User: The target is a DUF4242 domain-containing protein from Actinomycetes.

Target sequence: MYVVVQHKILNPETAFPRGQALIDGTGAPDGTRVLQFYPHVDGSVVTCLWETESVADVQGFADATLGDSSVNVCYEVDAEKAFADRPSGLRPKSAPVA

Starting nanobody, numbered sequentially: QVQLVETGGGLVQPGGSLRLSCTASGFTEIIFQLRWVRQAPGKGLEWLSGIYLETGTTTYADSVKGRFTISRDNAKNTLYLQMNSLQPDDTAVYFCAATAAEGSSIADYLNAKDYWGQGTQVTVSS

Modelled complex:
């Protein structure tokens, strides 16, 4: 299934370094991984798309990883109605930053 | 006047149990999440557990999973932390915190505010 997470960033100095473990999947439940990462330009909010077995797996992993750095609101995507085109201007998850 | 007040701290022997309480009052905003955070002597803040009020979902830090239980009494507007199998390194000031916003829209959620209690001391000592 697919889950969207909206992260309200409470402390950006700790949220973004801790958030790297989410992106890398360090300690993630099996089958749970970040597919898309959409940080707001001012760093106050991040929206992510996840592939997972359950909403609870993403909620638990995000909360355990980010701790008090953010509040993470999760919802399940309606896979029958949703669509996804690849934005041409965004880099792949693992592309090096030049 | 938003207030979060922690109670139930104290001195306990290793292997013992305590239940902390946090009473919330004065909120006109919608609370999205309540949580427990601790600060051990000479250490930074450590998030322990959270509860999401819309879904009732609970989450835990790995360091306390299986020993601590977060719960809420809606009728008394009170958050609890049941702490079992306490160890000396659980000694800390324990804080209750809330994240709340004026409404439930995406715009309101983006402007959510963070509220903290003053903390209660827990000491685990032989």
């Amino acid at each position: 299934m697919y889950v969207v997470v909206q992260h309200k960033i409470l402390n950006p100095e700790t949220a973004f370094p801790r958030g790297q473990a989410l992106i890398d999947g360090t300690g993630a439940p099996d089958g749970t991984r970040v597919l898309q990462f959409y940080p707001h330009v001012d760093g106050s909010v991040v929206t992510c798309l996840w592939e997972t077995e359950s909403v609870a797996d993403v909620q638990g992993f995000a909360d355990a990883t980010l701790g008090d750095s953010s509040v993470n609101v999760c919802y399940e995507v309606d896979a029958e109605k949703a669509f996804a085109d690849r934005p041409s201007g965004l880099r792949p998850k693992s592309a090096p930053v030049a | 006047q938003v207030q979060l007040v922690e109670t139930g701290g104290g001195l306990v022997q290793p292997g013992g149990s305590l239940r902390l309480s946090c009473t919330a009052s004065g909120f006109t905003e919608i609370i999205f999440q309540l949580r427990w955070v601790r600060q051990a002597p000479g250490k930074g803040l450590e998030w322990l557990s959270g509860i999401y009020l819309e879904t009732g979902t609970t989450t835990y830090a790995d360091s306390v999973k299986g020993r601590f239980t977060i719960s809420r009494d809606n009728a008394k507007n009170t958050l609890y932390l049941q702490m079992n199998s306490l160890q000396p390194d659980d000694t800390a000031v324990y804080f209750c915190a809330a994240t709340a916003a004026e409404g439930s829209s995406i715009a309101d959620y983006l402007n959510a505010k963070d509220y903290w209690g003053q903390g209660t001391q827990v000491t685990v000592s032989s």

All structures and changes in binding here are predictions, not measurements.

What's the binding outcome of Tyr52→Asn + Thr57→Gln + Leu110→Asp in the nanobody?

Reply: A predicted reduction. In the starting design, Tyr52 in CDR2 hydrogen-bonds to the target's Gln59, Asp63 and Asn72 backbone, Thr57 grazes target Gln59, and Leu110 in CDR3 rests against target Val45. The variant has no reliable pose, so its contacts are unknown. The start remains the working design.

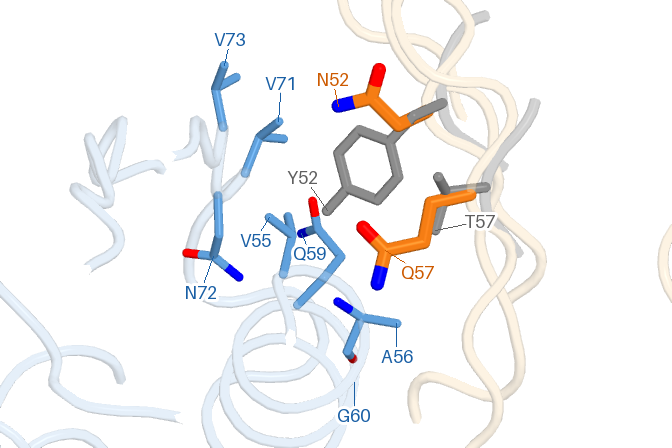
Tyr52→Asn + Thr57→Gln overlaid on the earlier pose, with old side chains gray, new ones orange and target residues, including Gln59 and Asn72, blue. Each close-up shows one of several predicted models, with close polar atoms joined by dashes; the discussion ignores those that don't recur across predictions.

User: Is binding enhanced by the Tyr52→Phe + Thr57→Ala + Asp114→Lys variant?

Reply: No, it is predicted to be diminished. Phenylalanine lacks the hydroxyl behind Tyr52's hydrogen bonds, and lysine reverses the charge of a residue lying against target Leu10. Either could matter, but no dependable pose emerges.

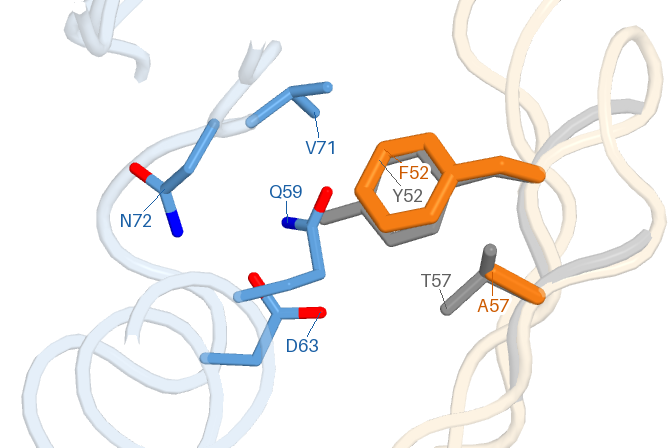
Tyr52→Phe + Thr57→Ala on the earlier pose, near target Gln59 and Asp63.

User: Would Tyr52→Phe + Ile106→Leu + Asp108→Arg make the binder better?

Reply: Probably not; its predicted binding looks worse, and its placement is uncertain. In the working design, Ile106 only brushes target Gln6 and Asp108 has no steady partner, so the missing hydroxyl at 52 is a plausible cause, though it is not isolated.

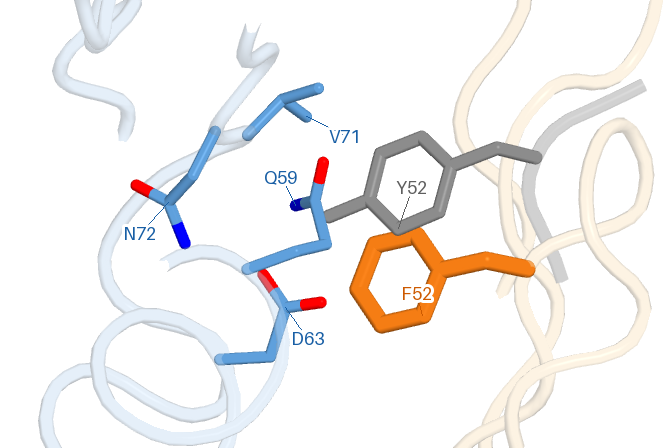
Tyr52→Phe beside target Gln59, Asp63 and Asn72.

User: Does Tyr52→Asn + Tyr109→Arg + Ala112→Pro tend to improve or spoil binding?

Reply: It tends to spoil it in the predictions. The binder's Tyr109 lies against the target's Gln6, Lys8 and Val73 and hydrogen-bonds to its backbone at Gln6 and Val71, while the binder's Ala112 skims Lys8. Arginine might repel that lysine, but there is no trustworthy pose to check.

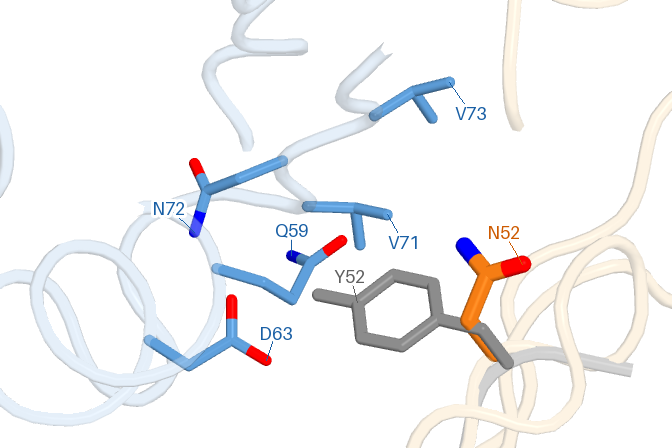
Tyr52→Asn on the earlier pose, near target Gln59, Asp63 and Asn72.

User: Does binding survive Gln33→Gly + Tyr52→Phe + Leu110→Asp intact?

Reply: No, it is predicted to weaken. Glycine removes the CDR1 side chain that touches target Val71, position 52 loses its hydroxyl, and aspartate brings charge where leucine meets the target's nonpolar Val45. With the pose unresolved, all three are suspects.

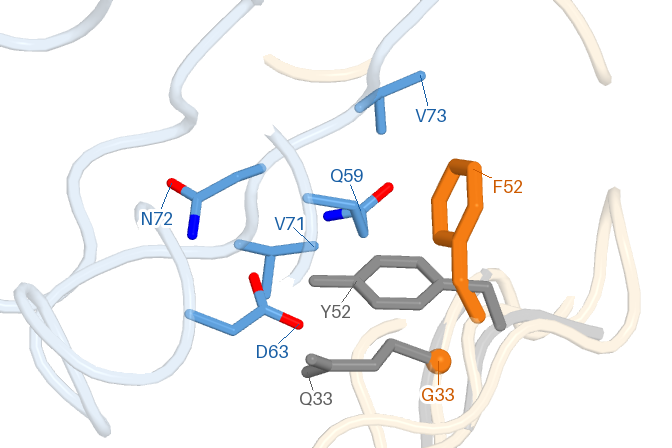
Tyr52→Phe + Gln33→Gly on the earlier pose, near target Asp63 and Val71.

User: What does Tyr52→Lys + Glu54→Asp + Tyr109→Trp do to the strength of the complex?

Reply: It weakens the modelled complex and leaves its geometry uncertain. The binder's Glu54 has no lasting target contact, so replacing the two hydrogen-bonding tyrosines seems the likelier cost.

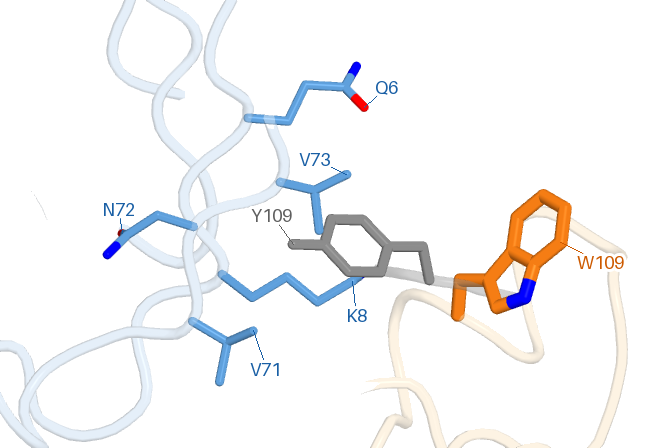
Tyr109→Trp on the earlier pose, near target Gln6, Lys8 and Val73.

User: What's the binding outcome of Tyr52→Arg + Asp108→Ser + Asp114→Leu?

Reply: A computed reduction. In principle, arginine could pair with target Asp63 and leucine could suit target Leu10, but no reliable pose supports either. The contacts do not explain this result.

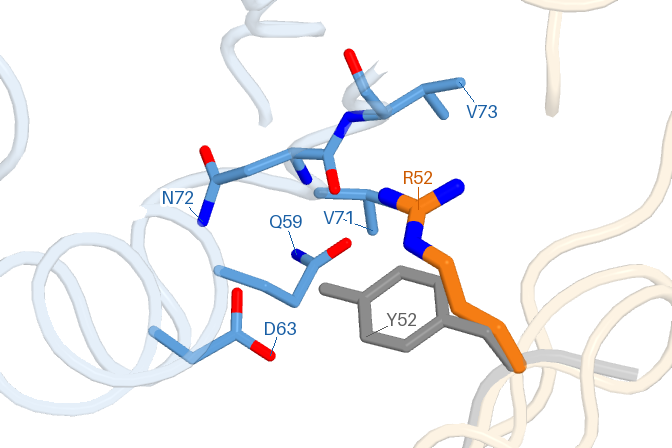
Tyr52→Arg on the earlier pose, near target Gln59 and Asp63.

User: Is binding enhanced by Thr59→Tyr + Tyr109→Gln?

Reply: No, predicted binding is diminished, even with Tyr52 retained. The binder's Thr59 sits against target Gln59 and Asp63, hydrogen-bonding to the latter. Tyrosine may be too bulky there, and glutamine at 109 offers less nonpolar surface to target Val73, though the variant cannot be placed with confidence.

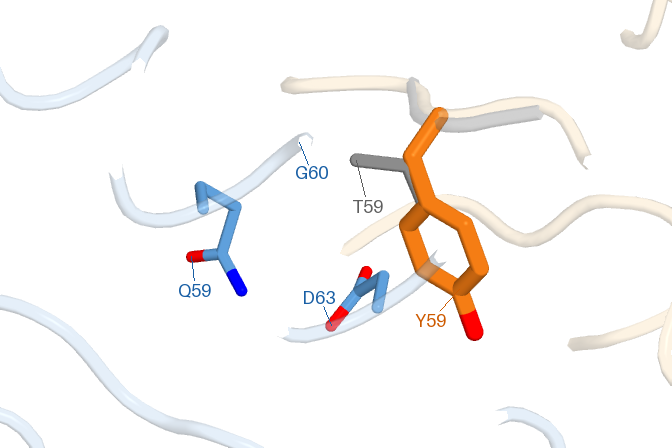
Thr59→Tyr on the earlier pose, near target Gln59, Gly60 and Asp63.

User: Would Tyr52→Leu + Asp114→Leu make the binder better?

Reply: Probably not; it looks worse in the predictions, with no settled pose. Leucine cannot reproduce Tyr52's side-chain hydrogen bonds, and a greasier neighbour for target Leu10 apparently fails to compensate.

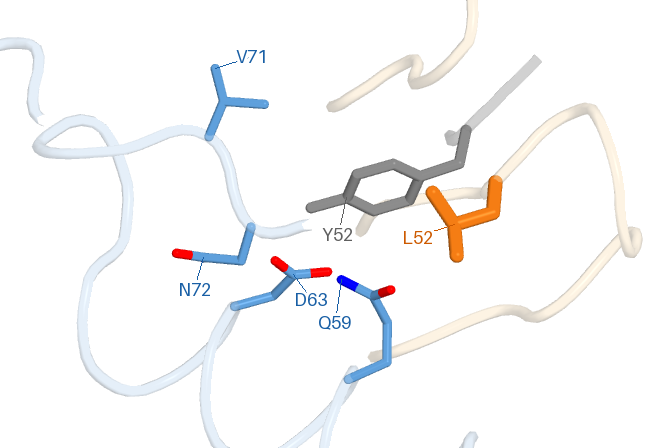
Tyr52→Leu beside target Gln59, Asp63 and Asn72.

User: Does Tyr52→Arg + Ile106→Leu + Tyr109→Arg tend to improve or spoil binding?

Reply: It is expected to spoil it. Two well-connected tyrosines become flexible, positively charged residues, one at a position near target Lys8. Lost packing or repulsion could be responsible, but the new contacts cannot be established.

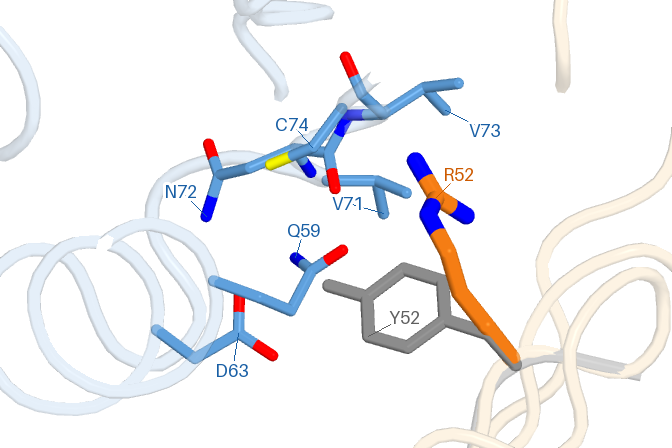
Tyr52→Arg on the earlier pose, near target Asp63, Asn72 and Val73.

User: Does binding survive Tyr52→Asn + Asp108→Glu + Ala112→Leu intact?

Reply: No, modelled binding weakens, so the start is still the working design. Binder positions 108 and 112 contribute little contact beforehand, and asparagine may be too short to reach Tyr52's partners. The pose is too uncertain to confirm that.

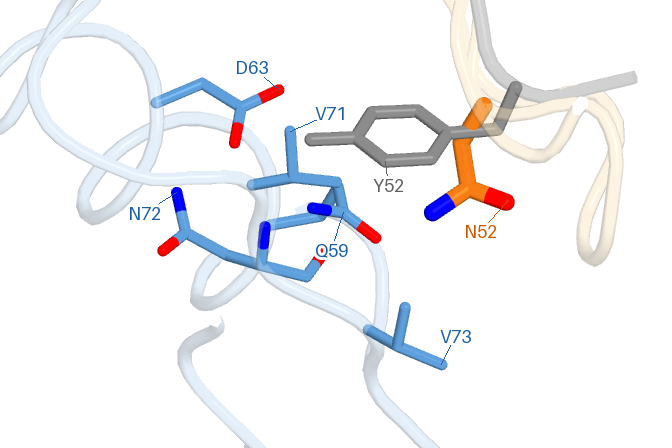
Tyr52→Asn on the earlier pose, near target Gln59, Asp63 and Asn72.

User: What does Thr99→Ile + Leu110→Tyr do to the strength of the complex?

Reply: It is predicted to strengthen it, and this variant becomes the working design. Ile99 touches target Val71 as threonine does, but its wholly nonpolar side chain plausibly suits valine better. Tyr110 keeps the contact with target Val45 and adds a hydrogen bond from its own backbone to target Lys8. Neither substitution can be credited alone.

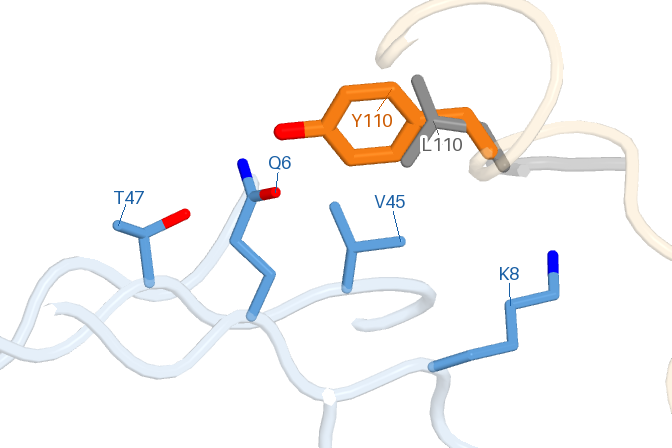
Leu110→Tyr beside target Gln6, Lys8 and Val45.

User: What's the binding outcome of Tyr52→Arg + Tyr109→Leu + Tyr110→Leu on that design?

Reply: A predicted improvement, and all three carry forward. Arg52 trades tyrosine's hydrogen bonds to target Gln59 and Asp63 for a salt bridge with Asp63, still touching Gln59 and bonding to the target's Asn72 backbone. Of Tyr109's contacts, Leu109 keeps only target Val73. The restored Leu110 leaves the target's Val45 and Lys8 for Gln6 and Val73.

Elsewhere in the binder, Arg35 gains a hydrogen bond to the target's Ser70 backbone, Ile106 reaches target Val73, and Trp47 exchanges target Asp63 for Ala64. Gln33 and Thr59 lose their packing against target Val71 and Gln59, respectively. A nonpolar cluster around Val73 may help. Arginine at 52 also appears in two poorer variants, so it is no guarantee of a gain.

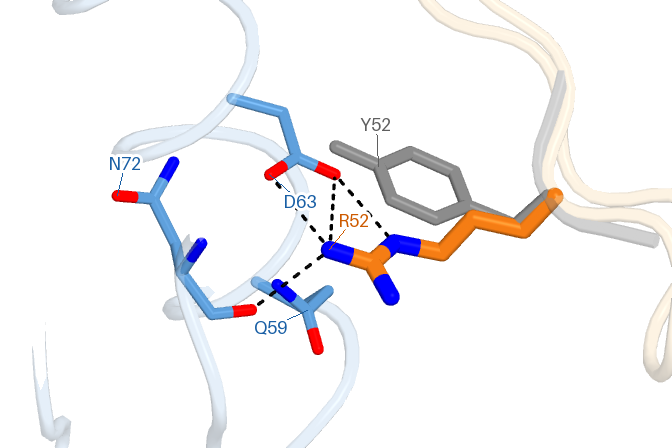
Tyr52→Arg near target Gln59, Asp63 and Asn72, with the old binder laid onto the new pose.

User: Is binding enhanced by Arg35→Tyr + Leu110→Ile + Asn111→Gly?

Reply: No, it is predicted to be greatly diminished, and the working design stays. The variant removes the arginine that bonds to target Ser70 and reshapes the side chain against target Gln6 and Val73. Asn111 hardly touches target Lys8, but glycine could loosen CDR3. Without a credible pose, these remain possibilities.

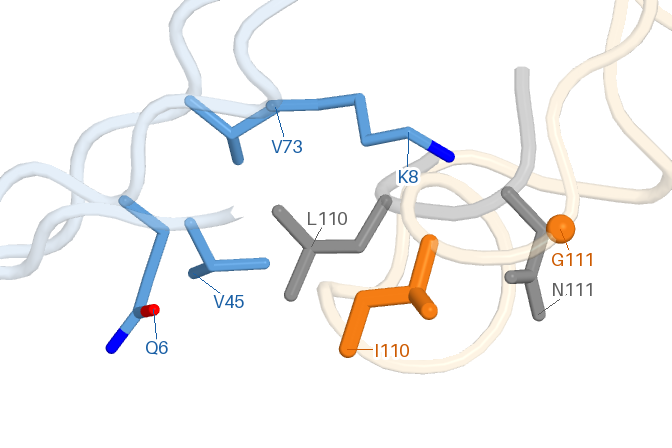
Leu110→Ile + Asn111→Gly beside target Gln6, Lys8 and Val73.

User: Would Arg52→His + Thr59→Lys make the binder better?

Reply: Probably not; predicted binding looks far worse, and neither is kept. Histidine is shorter and mostly neutral, so it would probably lose the salt bridge to target Asp63. Thr59 now only grazes target Gly60 and Asp63, but a long lysine may still fit poorly. The new arrangement is unresolved.

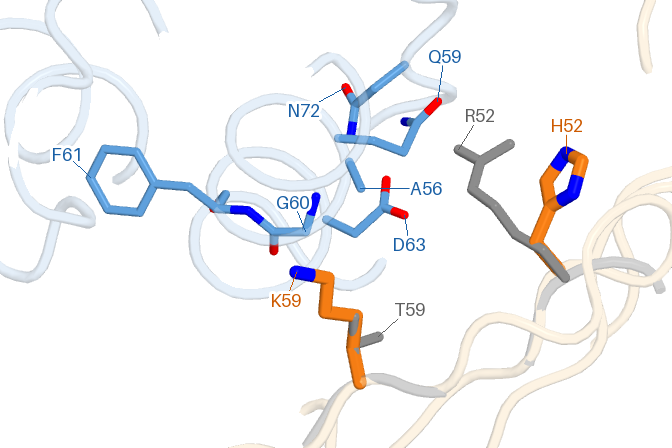
Arg52→His + Thr59→Lys on the earlier pose, near target Gln59, Gly60 and Asp63.

User: Does Arg52→Tyr + Ala112→Pro + Asp114→Ile tend to improve or spoil binding?

Reply: It tends to improve predicted binding, and this becomes the working design. Tyr52 regains hydrogen bonds to target Gln59 and Asp63, giving up arginine's salt bridge and its bond to target Asn72. Pro112 nestles against target Lys8 in place of alanine's backbone hydrogen bond. Ile114 replaces a charge beside target Leu10 with a hydrocarbon, plausibly a better match.

The binder's Phe32, Trp47 and Thr59 also pick up contacts with target Val71, Asp63 and Gln59, respectively, while Ile106 leaves target Val73. The gain belongs to the three substitutions together.

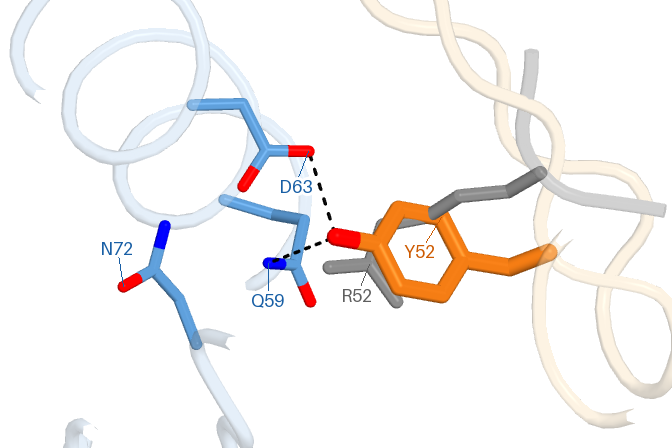
Arg52→Tyr beside target Gln59, Asp63 and Asn72.

User: Which design ranks best overall?

Reply: This last working design: QVQLVETGGGLVQPGGSLRLSCTASGFTEIIFQLRWVRQAPGKGLEWLSGIYLETGTTTYADSVKGRFTISRDNAKNTLYLQMNSLQPDDTAVYFCAAIAAEGSSIADLLNPKIYWGQGTQVTVSS

It differs from the start by Thr99→Ile + Tyr109→Leu + Ala112→Pro + Asp114→Ile. Its predicted binding is far better, with moderate confidence in the modelled interface.

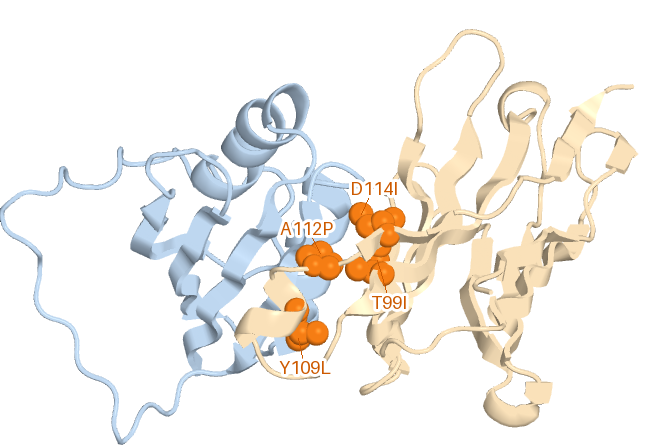
The whole final complex, with the target pale blue, the binder pale orange and side chains that differ from the start as orange spheres.

User: What does this target want from a binder?

Reply: The predictions favor polar partners for the target's helical Gln59 and Asp63: tyrosine at binder position 52, or arginine in one context, and a small threonine at 59. The binder's framework Trp47 covers target Asp63, Ala64, Gly67 and Asp68, while its Arg35 bonds to the target's Ser70 backbone.

Along the target's strands and adjoining loop, they favor nonpolar binder side chains: Phe32 and Ile99 against Val71, Leu109 against Val73, Leu110 against Gln6, Pro112 against Lys8 and Ile114 against Leu10.

They disfavor variants with Asn, Phe, Leu, Lys or His at binder position 52, large residues at 59, arginine at 109, aspartate at 110 or tyrosine at 35. Every variant combines substitutions, so these preferences are inferred from combinations and may depend on neighbouring residues.